Mutating a nanobody against a DUF6894 protein from Devosia

A glutamate on one of the target's loops was the most distinctive residue of this site, with the starting nanobody reaching both its side chain and its backbone. The target was a DUF6894 domain-containing protein from Devosia, possibly just one domain of it. None of these binders was made or assayed, and every structure and outcome was computed.

Target sequence: MRRFYFDIALNNEIKEDTEGVDLLDDGAARREAVLTIASIAAEAIPQDGPLNIAISVLDEREVQVFRARVTFDFDDSKKTRQAARLQRHKVE

Starting nanobody: QVQLVETGGGLVQPGGSLRLSCTASGFPIGLVNVTWYRQAPGKQRELVAVILSKSGRTNYTDSVRGRFTISRDNTKNMVYLQMNSLKPEDTAVYYCNVELFDSWGQGTQVTVSS

Co-folded model of the target and the binder:
Amino acid sequence: MRRFYFDIALNNEIKEDTEGVDLLDDGAARREAVLTIASIAAEAIPQDGPLNIAISVLDEREVQVFRARVTFDFDDSKKTRQAARLQRHKVE
Amino acid sequence: QVQLVETGGGLVQPGGSLRLSCTASGFPIGLVNVTWYRQAPGKQRELVAVILSKSGRTNYTDSVRGRFTISRDNTKNMVYLQMNSLKPEDTAVYYCNVELFDSWGQGTQVTVSS
Repeated sequence: MRRFYFDIALNNEIKEDTEGVDLLDDGAARREAVLTIASIAAEAIPQDGPLNIAISVLDEREVQVFRARVTFDFDDSKKTRQAARLQRHKVE
Repeated sequence: QVQLVETGGGLVQPGGSLRLSCTASGFPIGLVNVTWYRQAPGKQRELVAVILSKSGRTNYTDSVRGRFTISRDNTKNMVYLQMNSLKPEDTAVYYCNVELFDSWGQGTQVTVSS
């Protein structure tokens, strides 16, 4: 078990995770981050204008081990079709 | 609008000093890790220094340790890189970076020459 911190940005608003959560390994933390950003994106999709969501996973040394990003841009002619998808941007 | 702007570069003699500034707009810089990178012509971008948001700890690449100091002023929303005992090999464009946003400044040129 290792402690991971999940910092989230919704557009410019940062929610810093100061508590953290114990997870098995980096793979478990990555999976949790993907599920979290997908959930946030699903809640935000009816919003007008561009949407940028970022999640950064830090280990107990505050080293970023994973980052994901969803960007979403609405096309009004296709609004009811809702094509928003979880989009992961991996930091090398 | 998340933006980073580097300032403070210039021409300096070997052994001289410069202080670089990274000004953040659109978010509180104290909530994110901030890294200085540098890139010399024909070289890959390399990490120089980092300041961590949660602990406030700092770390440096070996070639600058003891000569460079990274610091943060949350009231001005700025991160600094104090560069002392400058050497010609420190010549590069210096960038600040925030990993959470994958945000980079445009860079500031530091030239160390006799």

Residues are numbered sequentially along each chain, without an antibody numbering scheme. The glutamate was the target's E62, met by binder N33 from CDR1 and by L52, K54 and S55 from CDR2. That same binder loop also reached the target's acidic D7 and E16. Binder residues from CDR1 and CDR3 lay against a nonpolar patch formed by the target's strand residues A9, I14 and A54, while the CDR3 backbone hydrogen-bonded to target R67. Each round made one mutation in the current lead, initially the starting nanobody, and was judged against it.

Round 1. Introduced into the binder, F27M gave a predicted affinity that was severely compromised. F27, in CDR1, had packed against the target's I14, and the methionine variant could not be placed reliably on the target. Methionine is hydrophobic too, so the loss suggested a need for the broad, rigid shape of the ring.

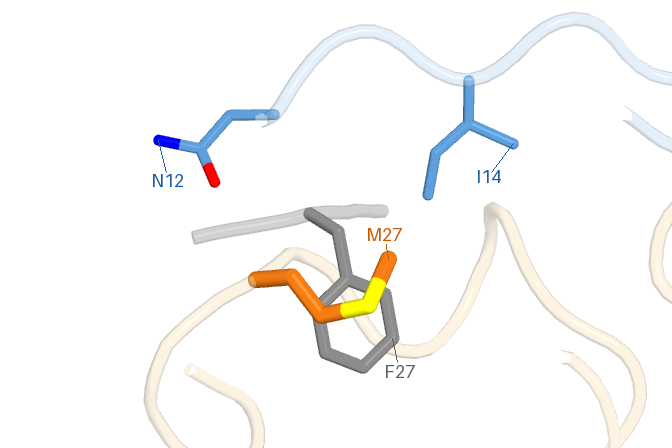
F27M beside target N12 and I14, with the old side chain in gray, the new one in orange and the target's residues in blue. Each close-up shows one of several predicted models, with close polar atoms joined by dashes; the text goes by what most predictions agree on, which may be fewer bonds.

Round 2. As a variant of the current lead, S55R was predicted to be a much weaker binder. In CDR2, S55 had hydrogen-bonded to target E62 through both its hydroxyl and its backbone. An arginine next to a glutamate looks attractive on paper, but no trustworthy complex emerged. Its long side chain probably could not reproduce the serine's short-range geometry.

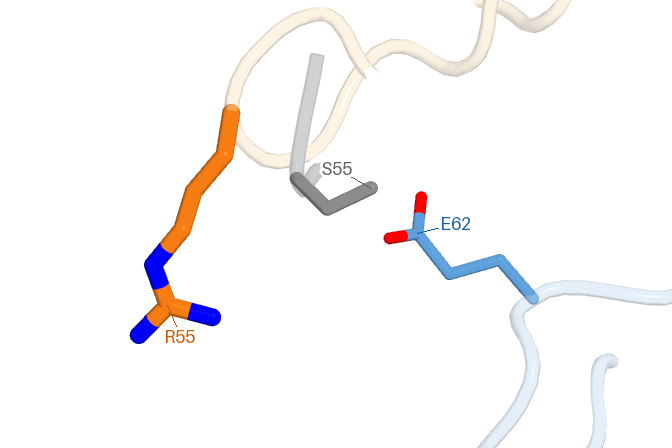
S55R near target E62, with the variant laid onto the earlier design's pose.

Round 3. When S53T was made, modelled binding to the target went down sharply. The CDR2 serine had hydrogen-bonded to target E16, and with threonine the binding mode became uncertain. Since the hydroxyl was retained, the added methyl group may have crowded the loop or turned the hydroxyl away from its partner.

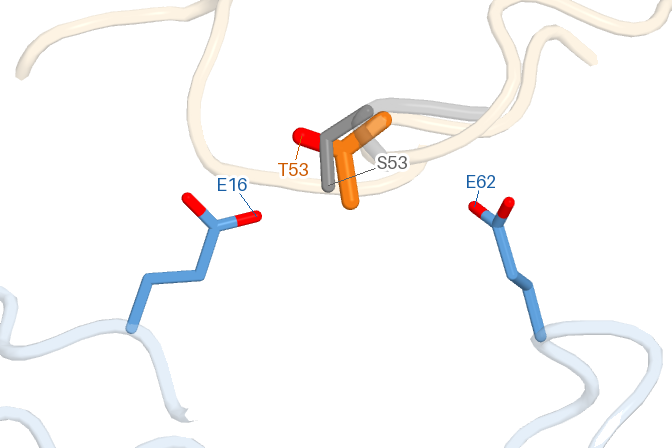
S53T with target E16 and E62.

Round 4. With L31I, the binder was predicted to grip the target far worse. L31, in CDR1, had rested against target I14, whereas its isomer yielded no dependable pose. The two are equally large and similarly greasy, which pointed to shape: isoleucine branches right beside the backbone, where this loop may have had little room.

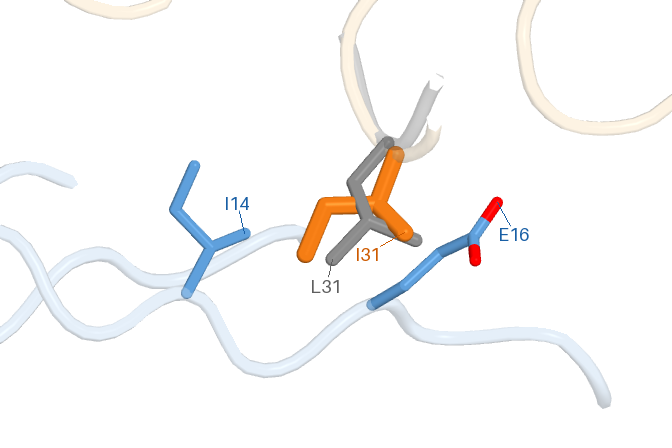
L31I with target I14 and E16.

Round 5. Once S55P was made, the binder was expected to hold the target much more loosely than the current lead did. Proline has neither a hydroxyl nor a backbone NH, so it could not donate hydrogen bonds to target E62 as serine could, and its ring restricts the backbone. Either effect could account for the lack of a convincing complex.

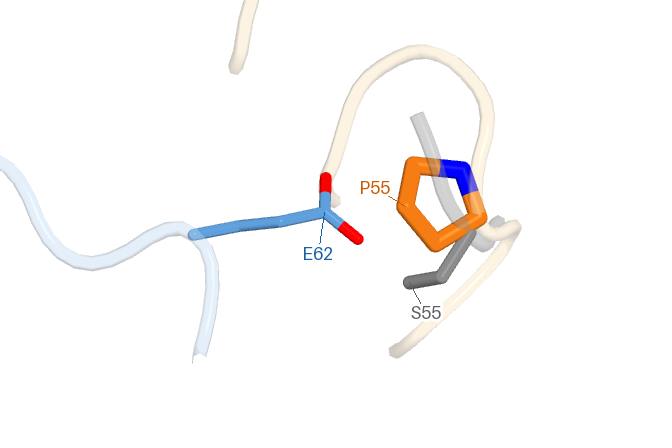
S55P near target E62, with the variant overlaid on the earlier design's pose.

Round 6. In silico, L31K raised affinity for the target, and this variant became the current lead. Lysine packed against target I14 as leucine had, its methylene groups offering a nonpolar surface without isoleucine's early branch. A positive charge may also have suited this acidic face of the target. No new salt bridge appeared, however, so the contacts alone did not explain the gain.

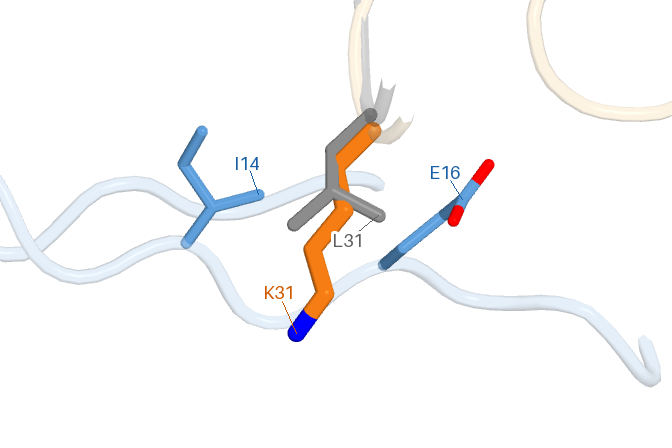
L31K with target I14 and E16.

Round 7. Introduced again, now into the binder carrying K31, S55R left predicted affinity badly compromised. The serine had still been hydrogen-bonded to target E62, and replacing it once more left the docking unresolved. The same result in both backgrounds suggested a local problem of fit, which the change in CDR1 did nothing to relieve.

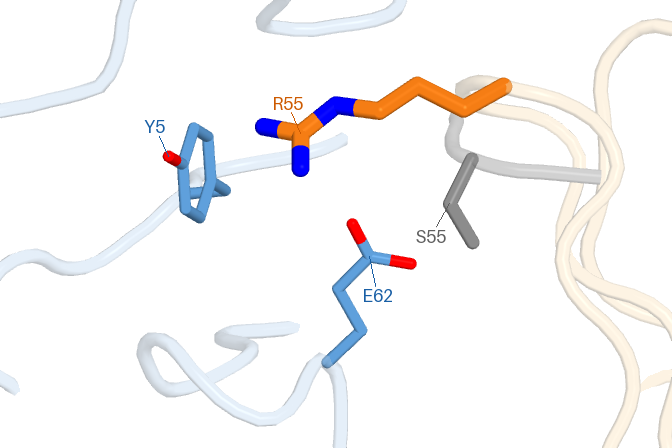
S55R with target Y5 and E62.

Round 8. As a variant of the current lead, L52T was a stronger binder in the prediction, and it was carried forward along with K31. Leucine at this CDR2 position had only packed against target E62. Threonine preserved that packing and added a hydrogen bond to the glutamate. The likely benefit was that a small polar side chain could satisfy a carboxylate to which leucine had offered only hydrocarbon.

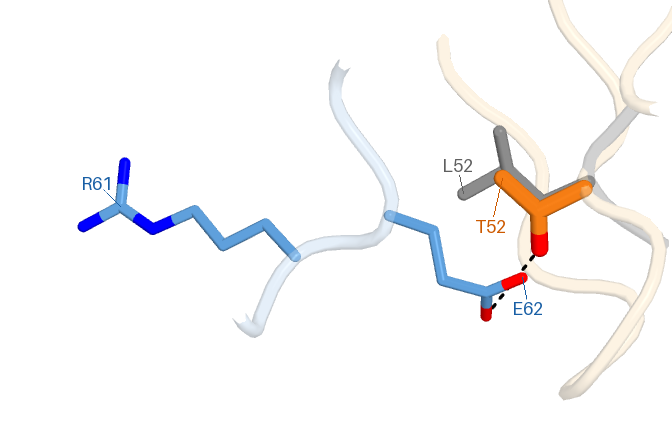
L52T with target R61 and E62.

Round 9. When K54H was made, computed binding fell steeply. Binder K54, in CDR2, had formed salt bridges with target D7 and E16, hydrogen-bonded to the backbone of D17, and packed against Y5 and E62. Histidine kept the packing and the bond from its own backbone to E62, and it lay against D7 and E16, hydrogen-bonding to D7. But the salt bridges and the D17 bond were gone, as would be expected of a shorter, mostly neutral side chain. New packing of binder K31 on target E16, and of binder L100 on target S56, evidently did not compensate.

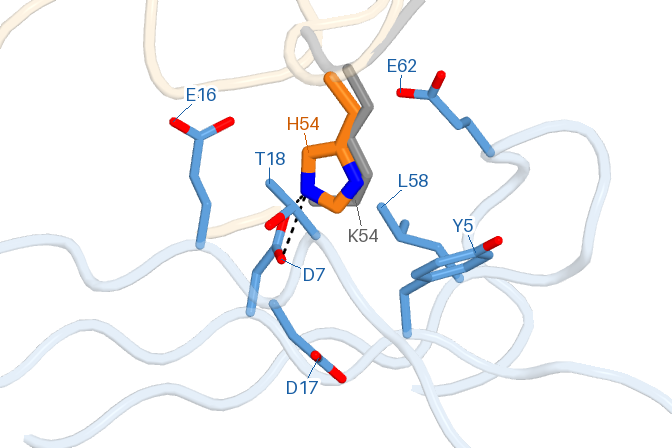
K54H among target Y5, D7, E16, D17 and E62.

Round 10. With L100S, the binder's modelled grip on the target was far poorer. In the current lead, this CDR3 leucine lay against target D7, A9, I14 and A54. The serine variant found no well-defined position on the target. A small hydroxyl-bearing side chain would probably have left that largely nonpolar surface uncovered.

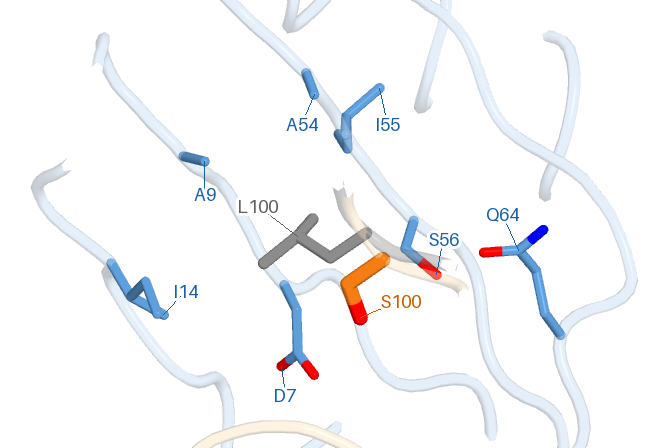
L100S near target D7, A9, I14 and A54, with the variant set onto the earlier design's pose.

Round 11. Once F101T was made, the binder was predicted to hold on much less tightly than the current lead. F101, the next residue in CDR3, had packed against target A9, N12 and I14, and no credible complex was obtained with threonine. The smaller, more polar residue presumably could not span the surface that the ring had covered.

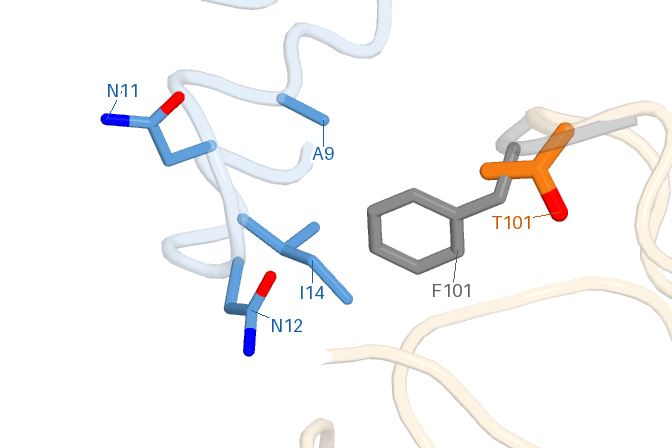
F101T near target A9, N12 and I14, with the variant laid onto the earlier design's pose.

Round 12. In silico, S55G lowered affinity greatly. Glycine removed the hydroxyl that had bonded to target E62 and would have loosened the CDR2 backbone, and the binder's placement became unreliable. Excess bulk could hardly be blamed here. Taken with arginine and proline, this suggested that the position needed serine's particular combination of small size and hydrogen bonding.

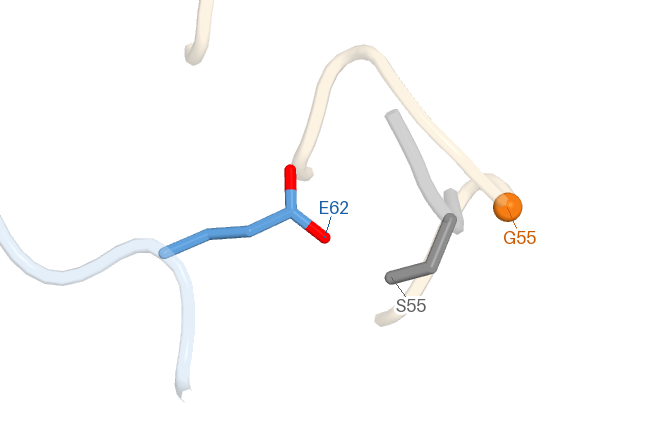
S55G near target E62, with the variant superposed on the earlier design's pose.

Round 13. Introduced into the binder, K54R brought a large drop in predicted affinity. Arginine preserved much of what lysine had done, including the salt bridge to target D7, the bond to the D17 backbone, and the contacts with Y5 and E62. It only packed against E16, however, with no salt bridge. Positive charge alone was apparently not enough: lysine's compact ammonium group may have fitted between D7 and E16 in a way that the broad, flat guanidinium could not.

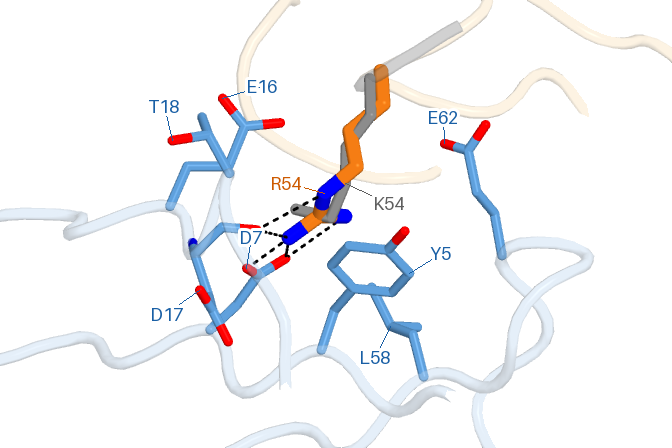
K54R among target Y5, D7, E16, D17 and E62.

Round 14. As a variant of the current lead, T52K was computed to be a far weaker binder. Threonine had both packed against and hydrogen-bonded to target E62, while the lysine variant gave no reliable arrangement of the two proteins. Leucine had been accommodated here and threonine had done better, so lysine was perhaps too long to put its charge to use against so close a neighbor.

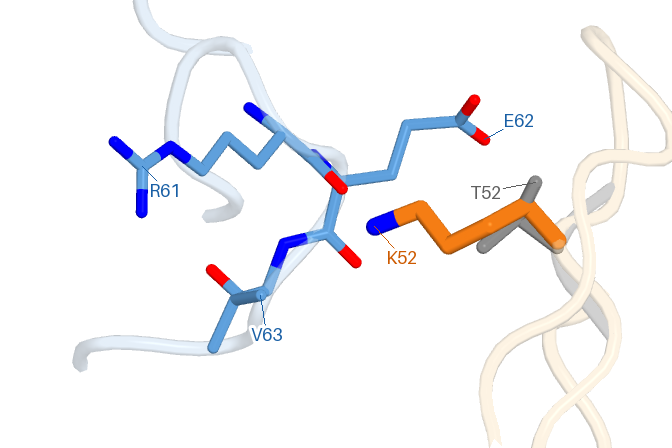
T52K near target R61, E62 and V63, with the variant overlaid on the earlier design's pose.

Round 15. When L100G was made, predicted binding went down heavily. Glycine stripped away the side chain that had covered target D7, A9, I14 and A54, and the modelled complex was too uncertain to interpret. Because glycine and serine fared alike, the missing hydrophobic bulk was a likelier common cause than anything peculiar to either replacement.

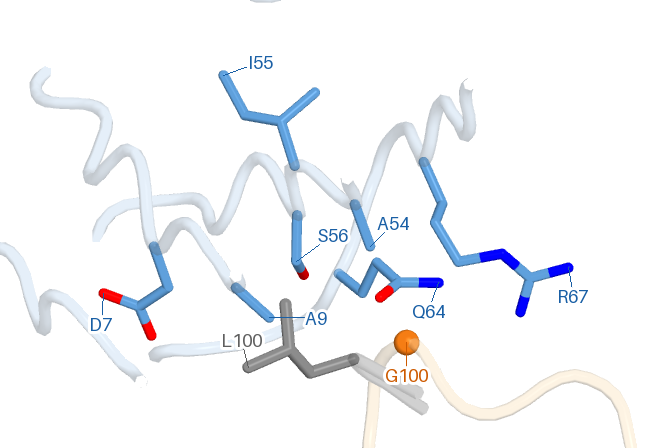
L100G near target D7, A9 and A54, with the variant set onto the earlier design's pose.

Round 16. With S53H, the binder was expected to grip the target much worse. Locally the histidine looked productive: it kept serine's hydrogen bond to target E16, packed against that residue and bonded to D7 as well. Binder K31 also gained packing on target E16, and binder L100 on target S56. But the neighboring binder residue K54 lost its salt bridge to E16. The ring may have intruded on the lysine's partners, and as with threonine, a side chain larger than serine seemed to fit poorly.

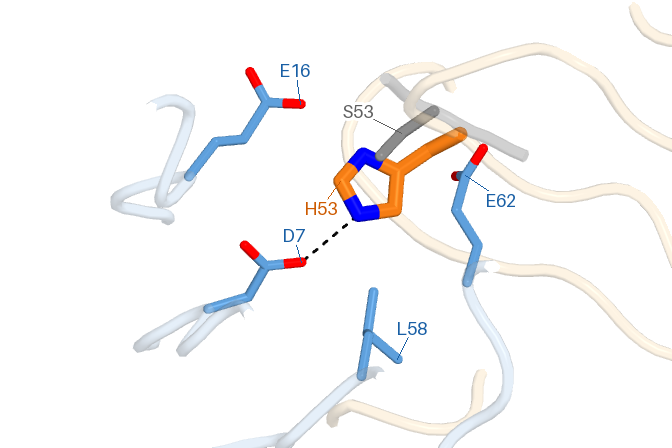
S53H with target D7, E16, L58 and E62.

Round 17. Once K54N was made, the binder's predicted hold on the target was far looser than the current lead's. Asparagine is short and uncharged, so it could not replace lysine's salt bridges to target D7 and E16, and no clear binding mode was found. Like histidine and arginine, it probably lacked the combination of reach, charge and compact tip that this acidic site rewarded.

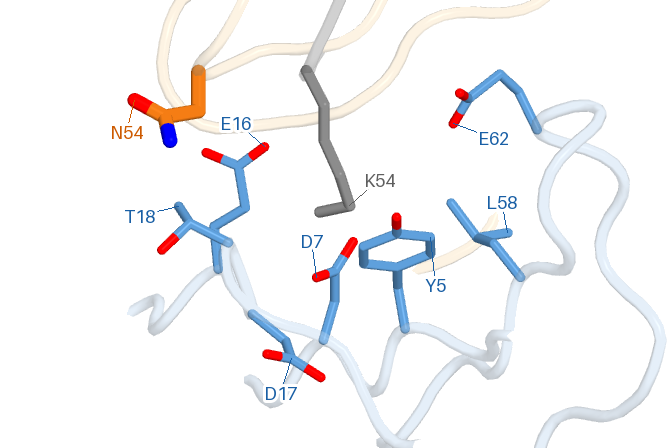
K54N among target Y5, D7, E16, D17 and E62.

The best design overall was the lead from round 8, carrying L31K+L52T. It was predicted to bind far better than the starting nanobody, although its modelled interface carried only moderate confidence.

Final nanobody: QVQLVETGGGLVQPGGSLRLSCTASGFPIGKVNVTWYRQAPGKQRELVAVITSKSGRTNYTDSVRGRFTISRDNTKNMVYLQMNSLKPEDTAVYYCNVELFDSWGQGTQVTVSS

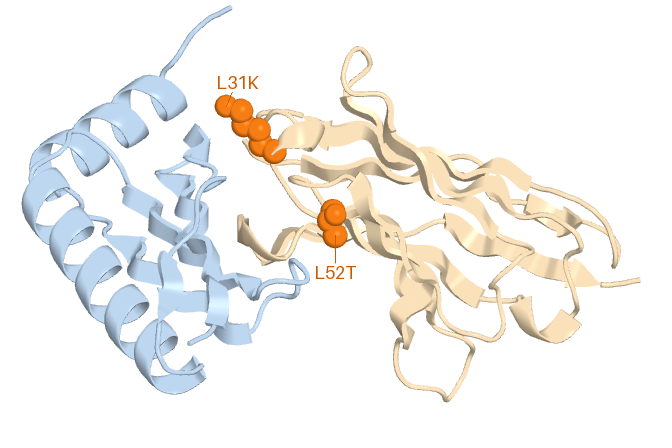
The whole final complex, with the target in pale blue, the binder in pale orange and the side chains that differ from the start as orange spheres.

On the acidic side of this target, the predictions favored precisely placed polar groups in CDR2. Binder position 54 called for lysine, bridging target D7 and E16 and reaching the D17 backbone. Around it, small hydroxyl side chains did best: S53 toward target E16, and T52 and S55 toward target E62. Binder N33 bonded to the E62 backbone, and binder E99 contacted target Q64 and R67, but neither position was varied.

On the nonpolar side, the predictions favored keeping target A9, I14 and A54 covered, with aromatic rings at binder positions 27 and 101 and leucine at 100. Lysine was the preferred residue at binder position 31, where it lay against target I14. Binder V2 and G26 also met target N12 in the final model, though their contribution was untested.

The changes to avoid, on these predictions, were shrinking the CDR3 hydrophobes, enlarging S53, replacing K54 or S55, and putting long basic residues at binder positions 52 or 55 simply because a glutamate was nearby. Even conservative swaps such as F27M, L31I, S53T and K54R were predicted to be costly, which suggested that this target cared as much about a side chain's shape as about its chemical class.